# Designing a minibinder around a phenylalanine

A phenylalanine sits among the helices of this binding site, in a hydrophobic patch bordered by polar and charged residues. It belongs to our target, a transcriptional regulator from Xanthomonadaceae.

The target sequence, possibly one domain of the protein: MTVRDLSVIKGLDPKTIEEALVVLRRESDRGAILVAIAILDSVFAGRLEQLLSHGNSDARSRLLTRSFNSFASKVDVAYCIGMIPKLLYQDIRLLNKLRNQCAHEWGDFRVTQQIVDAYIEPMGMKHALDAANEVNPILFPPGCPPRQILISTLAALITFANLFKPLPRAAVTESTGVDG

The starting design, a 63-residue minibinder with three helices: MKMFKILMKNEKLKKRGIEIFEEHNGDDSSEDEKESRKEAADELAALIQELMELEEEEEEEEQ

Here is the predicted structure of the unmutated complex.
Amino acid sequence: MTVRDLSVIKGLDPKTIEEALVVLRRESDRGAILVAIAILDSVFAGRLEQLLSHGNSDARSRLLTRSFNSFASKVDVAYCIGMIPKLLYQDIRLLNKLRNQCAHEWGDFRVTQQIVDAYIEPMGMKHALDAANEVNPILFPPGCPPRQILISTLAALITFANLFKPLPRAAVTESTGVDG
Amino acid sequence: MKMFKILMKNEKLKKRGIEIFEEHNGDDSSEDEKESRKEAADELAALIQELMELEEEEEEEEQ
């Protein structure tokens, strides 16, 4: 049995991320949320596929398409095995709740300040953007539309989630005095 | 959002972002978690602030 070094697990190509950020700016509010989820799903599916390198491709494919087929399950598993930091995991769960909100609305979904307050404002990434904006208020000028808040926060989530290198849990959690 | 393109091309800032997340990858529910999340947000804010300054510099050079 081969122990895989998690630190070599790679995210999506930077050019793919840049293209995704362009797409976000062009989408409807609903479309931007769905695109963000699709990109994050690809990031975590790719990481899980790299981790699950042992065995044949059929067994790995069945696991990823049947056992870990939902975005939520991929994110939960990735967090539990140290492939997502806590701050981003919590923010991505909020994003997934927002996606579910979008899915239950018929017609033209528009992000409102109420939606920003409920789903975006609690995000750790949003707090970071706000703190940076207090020093230099270019990112969120007074009266900033909720759509601009949404798009900027999604861009940050995608960029930082793809940037993160998974931590090797055995190496990071070295225990003193463990017999083993 | 030019600052995220700048981040993806800057190895020093990418490394800083990774370190922030590594430093604050703590337990799930405690007062220490609330403080650690705030510290992570503050450190990310400093990184984002630097990216915003670099974005402004690029915009001035294009003019």

All structures and effects on binding here are computed, reflecting a prediction model's assessment of the interface rather than any measurement. Each variant is built from and compared with the parent, the best design so far.

## The hydrophobic patch

What does L47M do in binder helix 3? The modelled interface deteriorates sharply. The parent's Leu47 rests against target Phe160, but with methionine the binder can no longer be placed reliably. Both side chains are hydrophobic, so leucine's compact, branched shape probably matters.

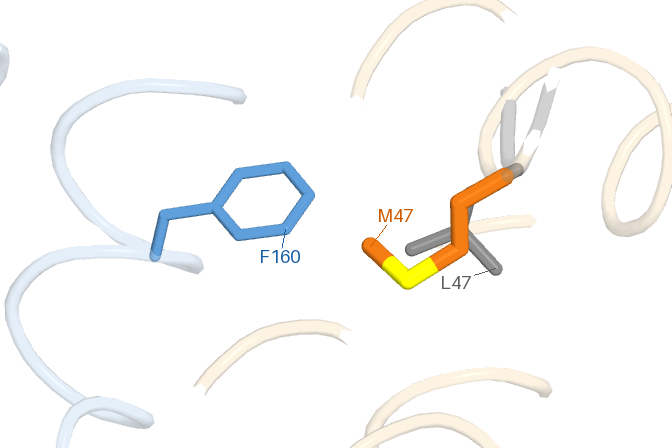
L47M beside target Phe160, with the old side chain in gray, the new one in orange and target residues in blue. Here and below, any dashes link polar atoms that lie close in one sampled model; only those that persist from model to model count as bonds in the text.

How does F21L fare in helix 2? Predicted affinity is higher, and this variant becomes the parent. Leucine reaches the same target residues as phenylalanine: Pro85, Leu88, Phe160 and Phe164. A smaller aliphatic group may settle more easily among those rings.

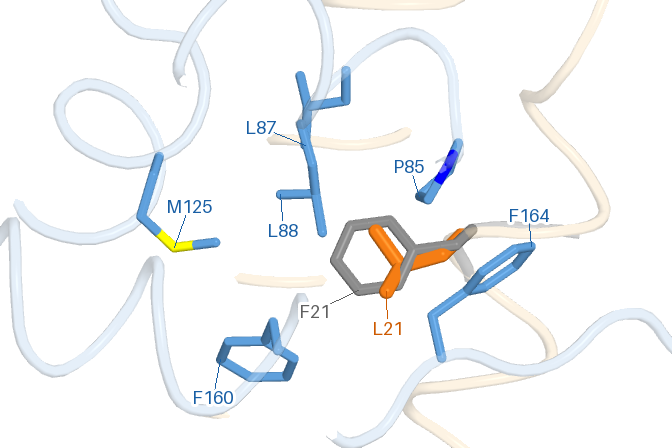
F21L among target Pro85, Leu88, Phe160 and Phe164.

What about A45G in helix 3? It is predicted to be beneficial and is carried forward. Alanine lies against target Ala128 and Ala131, whereas glycine only grazes them and Ala132. Glycine usually costs helix stability, but removing the methyl may let neighbors approach: binder Ile48 now reaches target Phe160, and binder Ala41 meets target His127.

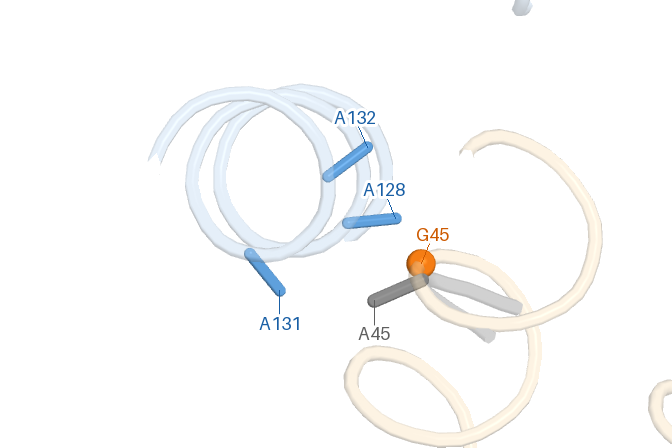
A45G opposite target Ala128, Ala131 and Ala132.

What follows from F4Q in helix 1? Predicted affinity is much lower, so Phe4 stays. Its ring covers target Leu21, Ala155, Ala156 and Thr159, while glutamine shifts to target Ile17 and Glu18. A polar amide seems a poor match for the largely nonpolar surface it leaves.

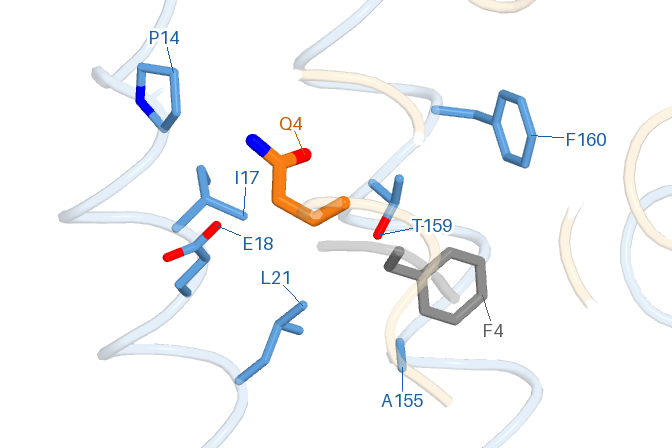
F4Q with target Ile17, Glu18, Leu21, Ala155 and Thr159.

## Around the rim

Does R37N in helix 3 change anything? It is predicted to be neutral, and the parent is retained. Arginine forms a salt bridge with target Asp91 and hydrogen bonds to target Gln90 and the Pro122 backbone. Asparagine keeps only the Gln90 bond, suggesting that the other links add little.

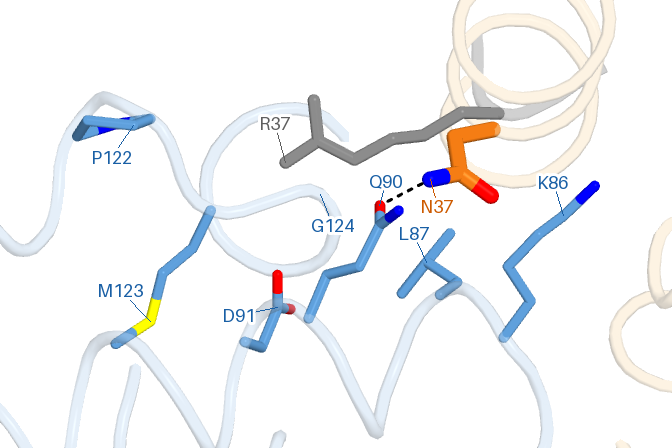
R37N near target Gln90, Asp91 and Pro122.

And K14F in helix 2? This substitution is computed to be strongly unfavorable and is dropped. Both side chains lean on target Leu163, so the local contact does not explain the result. Elsewhere, binder Phe4 loses target Leu21, and hydrogen bonds to target Lys86 and Gln90 disappear, hinting at a wider shift.

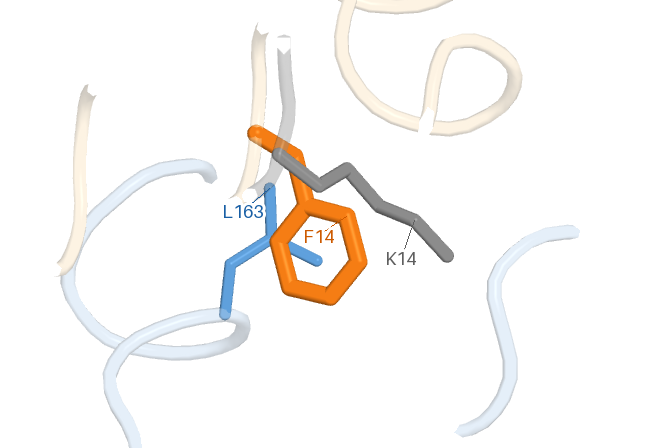
K14F next to target Leu163.

## Across the core and its edges

What happens when M3L, F4M, D27R and L44V come together? The modelled interface deteriorates greatly, and none is kept. Binder Met4 retains phenylalanine's partners, Leu3 still skims target Leu139, and the binder's Val44 adds target Met125 and Ala128 to its Phe160 contact. In the binder loop, Arg27 loses aspartate's faint touch on target Lys86, plausibly through charge repulsion. Binder Ile48 also leaves Phe160, but no single substitution can be blamed.

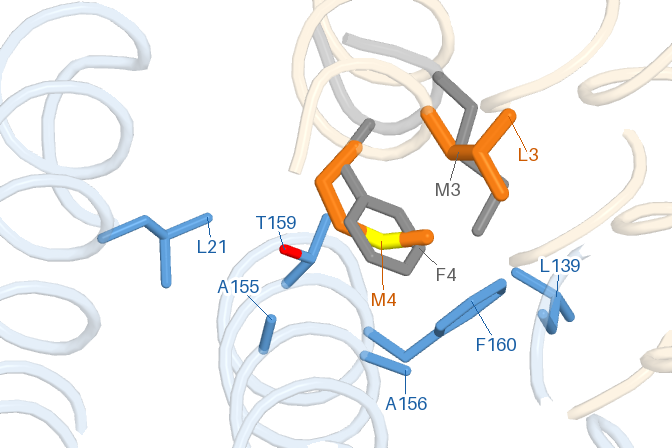
F4M and M3L with target Leu21, Leu139, Ala155, Ala156 and Thr159.

How do D28E, K38Q, I48Q and E56N fare as a set? They are predicted to be highly deleterious, leaving the parent in place. No dependable binding arrangement emerges. In the parent, Asp28 and Lys38 hardly reach the target, Glu56 hydrogen bonds to target Asn136, and Ile48 nestles among target Ala128, Leu129, Ala132 and Phe160. Putting an amide in that hydrophobic spot is a likely culprit, though it is not tested alone.

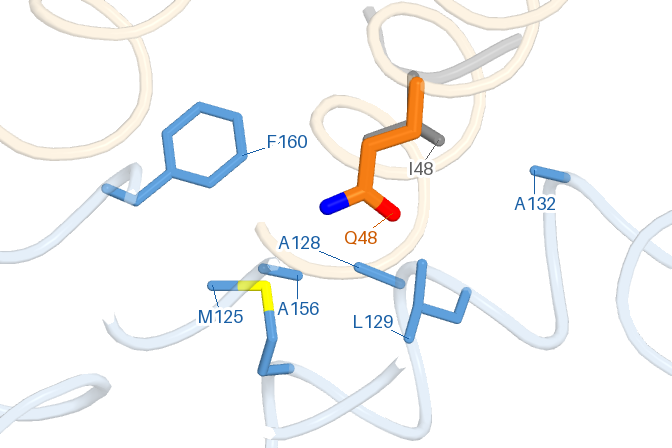
I48Q among target Ala128, Leu129, Ala132 and Phe160.

What of M1K, K14R, L44F and E56Q? Predicted affinity is far lower, and the set is discarded. The binder's placement again becomes uncertain. The parent's Leu44 touches target Phe160, where an added ring might crowd the interface. However, the other substitutions alter residues that meet target Leu163 and Asn136 or brush Arg25 and Ser152, so the cause remains open.

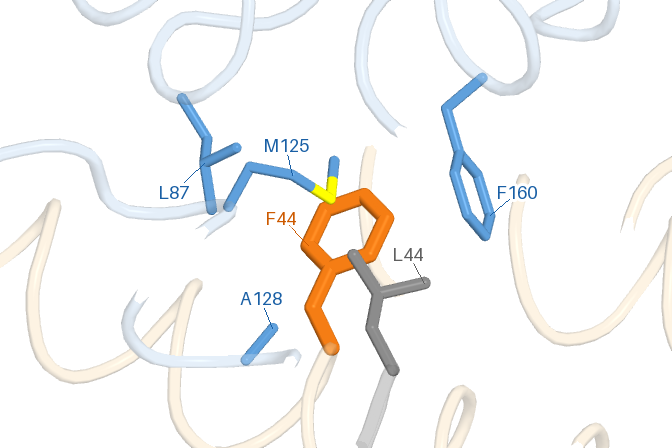
L44F with target Leu87, Met125, Ala128 and Phe160.

Where does pairing L21Q with E33F lead? The pair is computed to be very unfavorable and is not adopted. Binder Gln21 stays against target Pro85, Leu88 and Phe164 but loses Phe160. Binder Phe33 trades a hydrogen bond to target Gln90 for packing against Gln90 and Lys86. Either polarity in the core or an aromatic ring at the edge could be responsible.

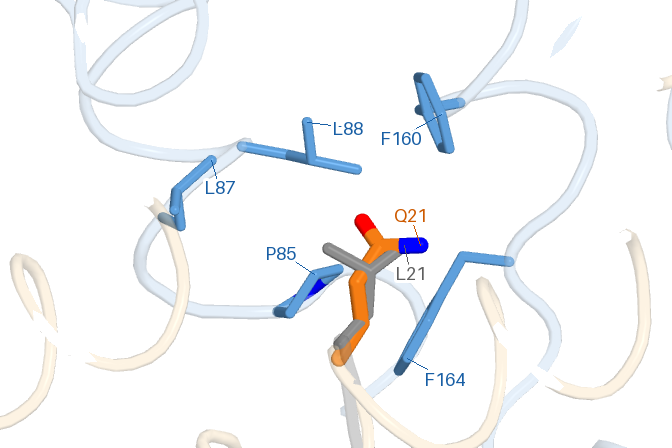
L21Q among target Pro85, Leu88, Phe160 and Phe164.

## The loops and outer flanks

What do E22D and S29D do together? The modelled interface improves, giving a new parent. In binder helix 2, Asp22 keeps glutamate's contacts with target Phe164 and Leu167 and adds a salt bridge to Arg169. In the binder loop, where serine had no consistent partner, Asp29 pairs with target Lys86. Binder Asp27 also gains a hydrogen bond to target Tyr79. Charge complementarity probably helps, although the two contributions cannot be separated.

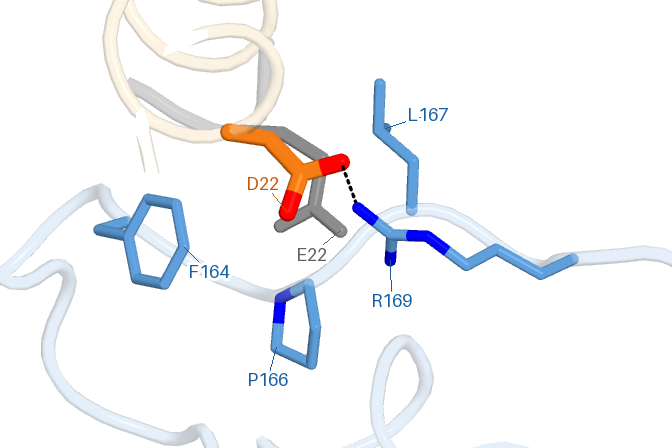
E22D beside target Phe164, Pro166, Leu167 and Arg169.

Does M8L in helix 1 matter? Predicted affinity is essentially unchanged, and Met8 remains. Either side chain lies against target Pro14 and Ile17, which appear to accept both hydrophobic shapes.

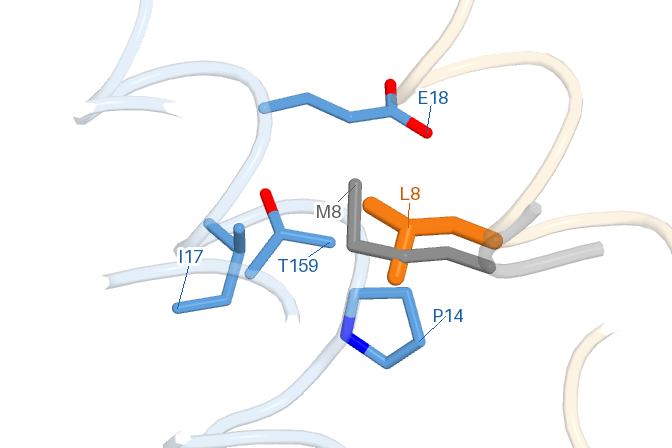
M8L near target Pro14 and Ile17.

What comes of K5E, K14Q, G26V and E33A? The combination is predicted to be beneficial, and all four enter the parent. The contacts offer no clear reason. Binder Glu5 touches target Glu18 as lysine did, now with like charges close together. Binder Gln14 sits more firmly on target Leu163, Val26 only brushes target Lys86, as glycine did, and binder position 33 lacks a steady partner before and after.

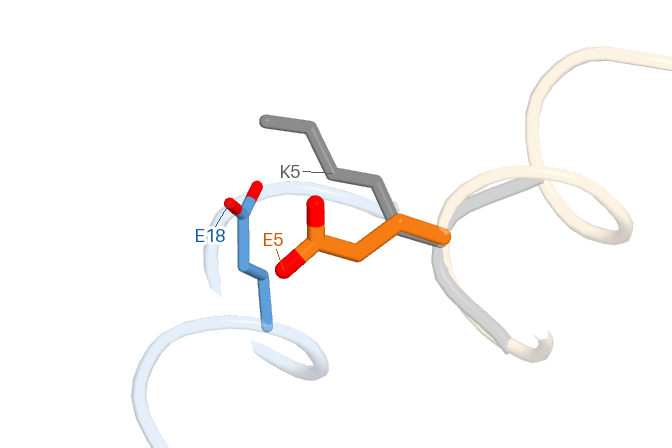
K5E next to target Glu18.

How about E5A, Q14K, R37N and Q49E? The modelled interface deteriorates, so the parent stands. Binder Ala5 removes the like-charge pairing with target Glu18, and binder positions 14 and 49 keep their partners. The binder's Asn37 still bonds to target Gln90 but gives up the packing that arginine now makes against Lys86 and Leu87. Binder Asp27 also loses its salt bridge to Lys86. These losses may contribute, though R37N alone was neutral in an earlier parent.

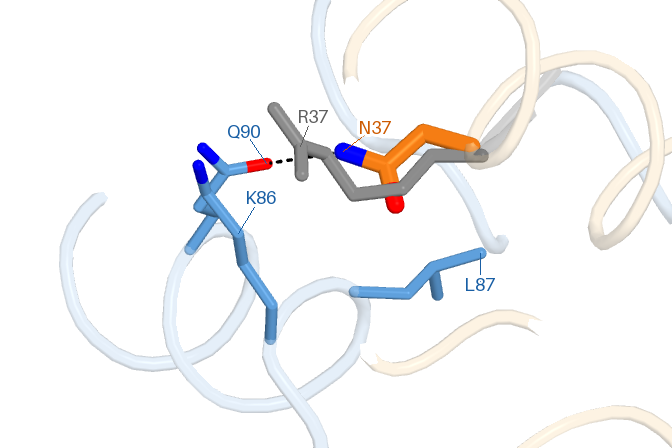
R37N with target Lys86, Leu87 and Gln90.

What does R37F do alone? It is computed to be unfavorable, and Arg37 is kept. The ring touches target Leu87 and Gly124 but cannot hydrogen bond to Gln90, as both arginine and asparagine do. That suggests a preference for a polar side chain, though the salt bridge from binder Asp27 to target Lys86 disappears too.

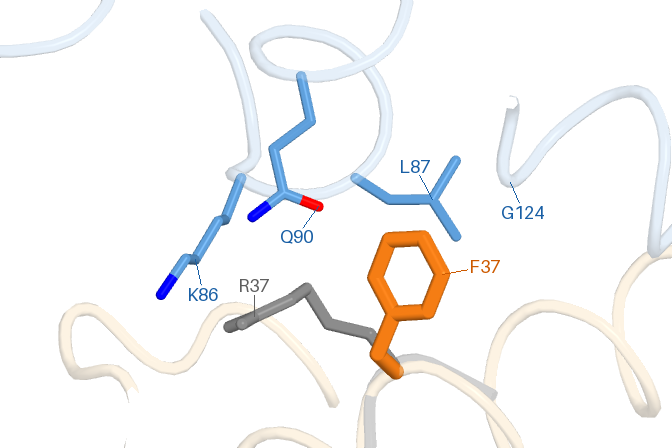
R37F with target Lys86, Leu87, Gln90 and Gly124.

## The whole interface

The best design carries K5E, K14Q, F21L, E22D, G26V, S29D, E33A and A45G. Its interface is confidently modelled, and its predicted affinity is much higher than the starting design's.

Its sequence: MKMFEILMKNEKLQKRGIEILDEHNVDDDSEDAKESRKEAADELGALIQELMELEEEEEEEEQ

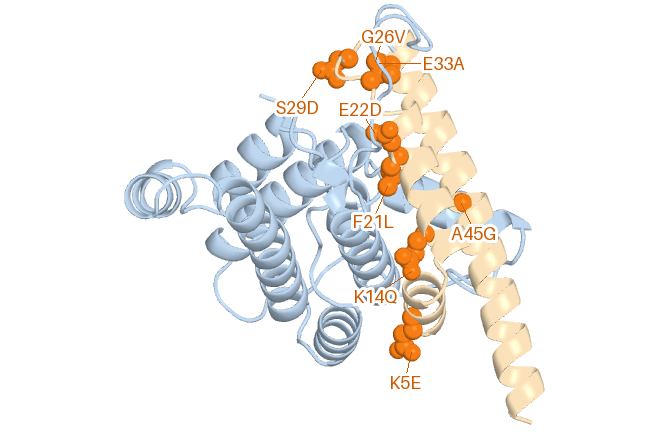
The final complex, with the target in pale blue, the binder in pale orange and side chains that differ from the start as orange spheres.

The predictions favor an aliphatic cluster around target Phe160, supplied by binder Leu21, Leu44, Leu47 and Ile48, with glycine at 45 facing the target's alanines. They favor phenylalanine at binder position 4, over target Ala155, Ala156 and Thr159, while position 8 accepts methionine or leucine.

At the edges, they favor aspartates at binder positions 22, 27 and 29, facing target Arg169 and Lys86, and a side chain at 37 that can hydrogen bond to target Gln90. They argue against methionine at 47, glutamine at 4, and phenylalanine at 14 or 37. Glutamine at 21 or 48 and resizing Leu44 also look risky, although that evidence comes only from combined substitutions.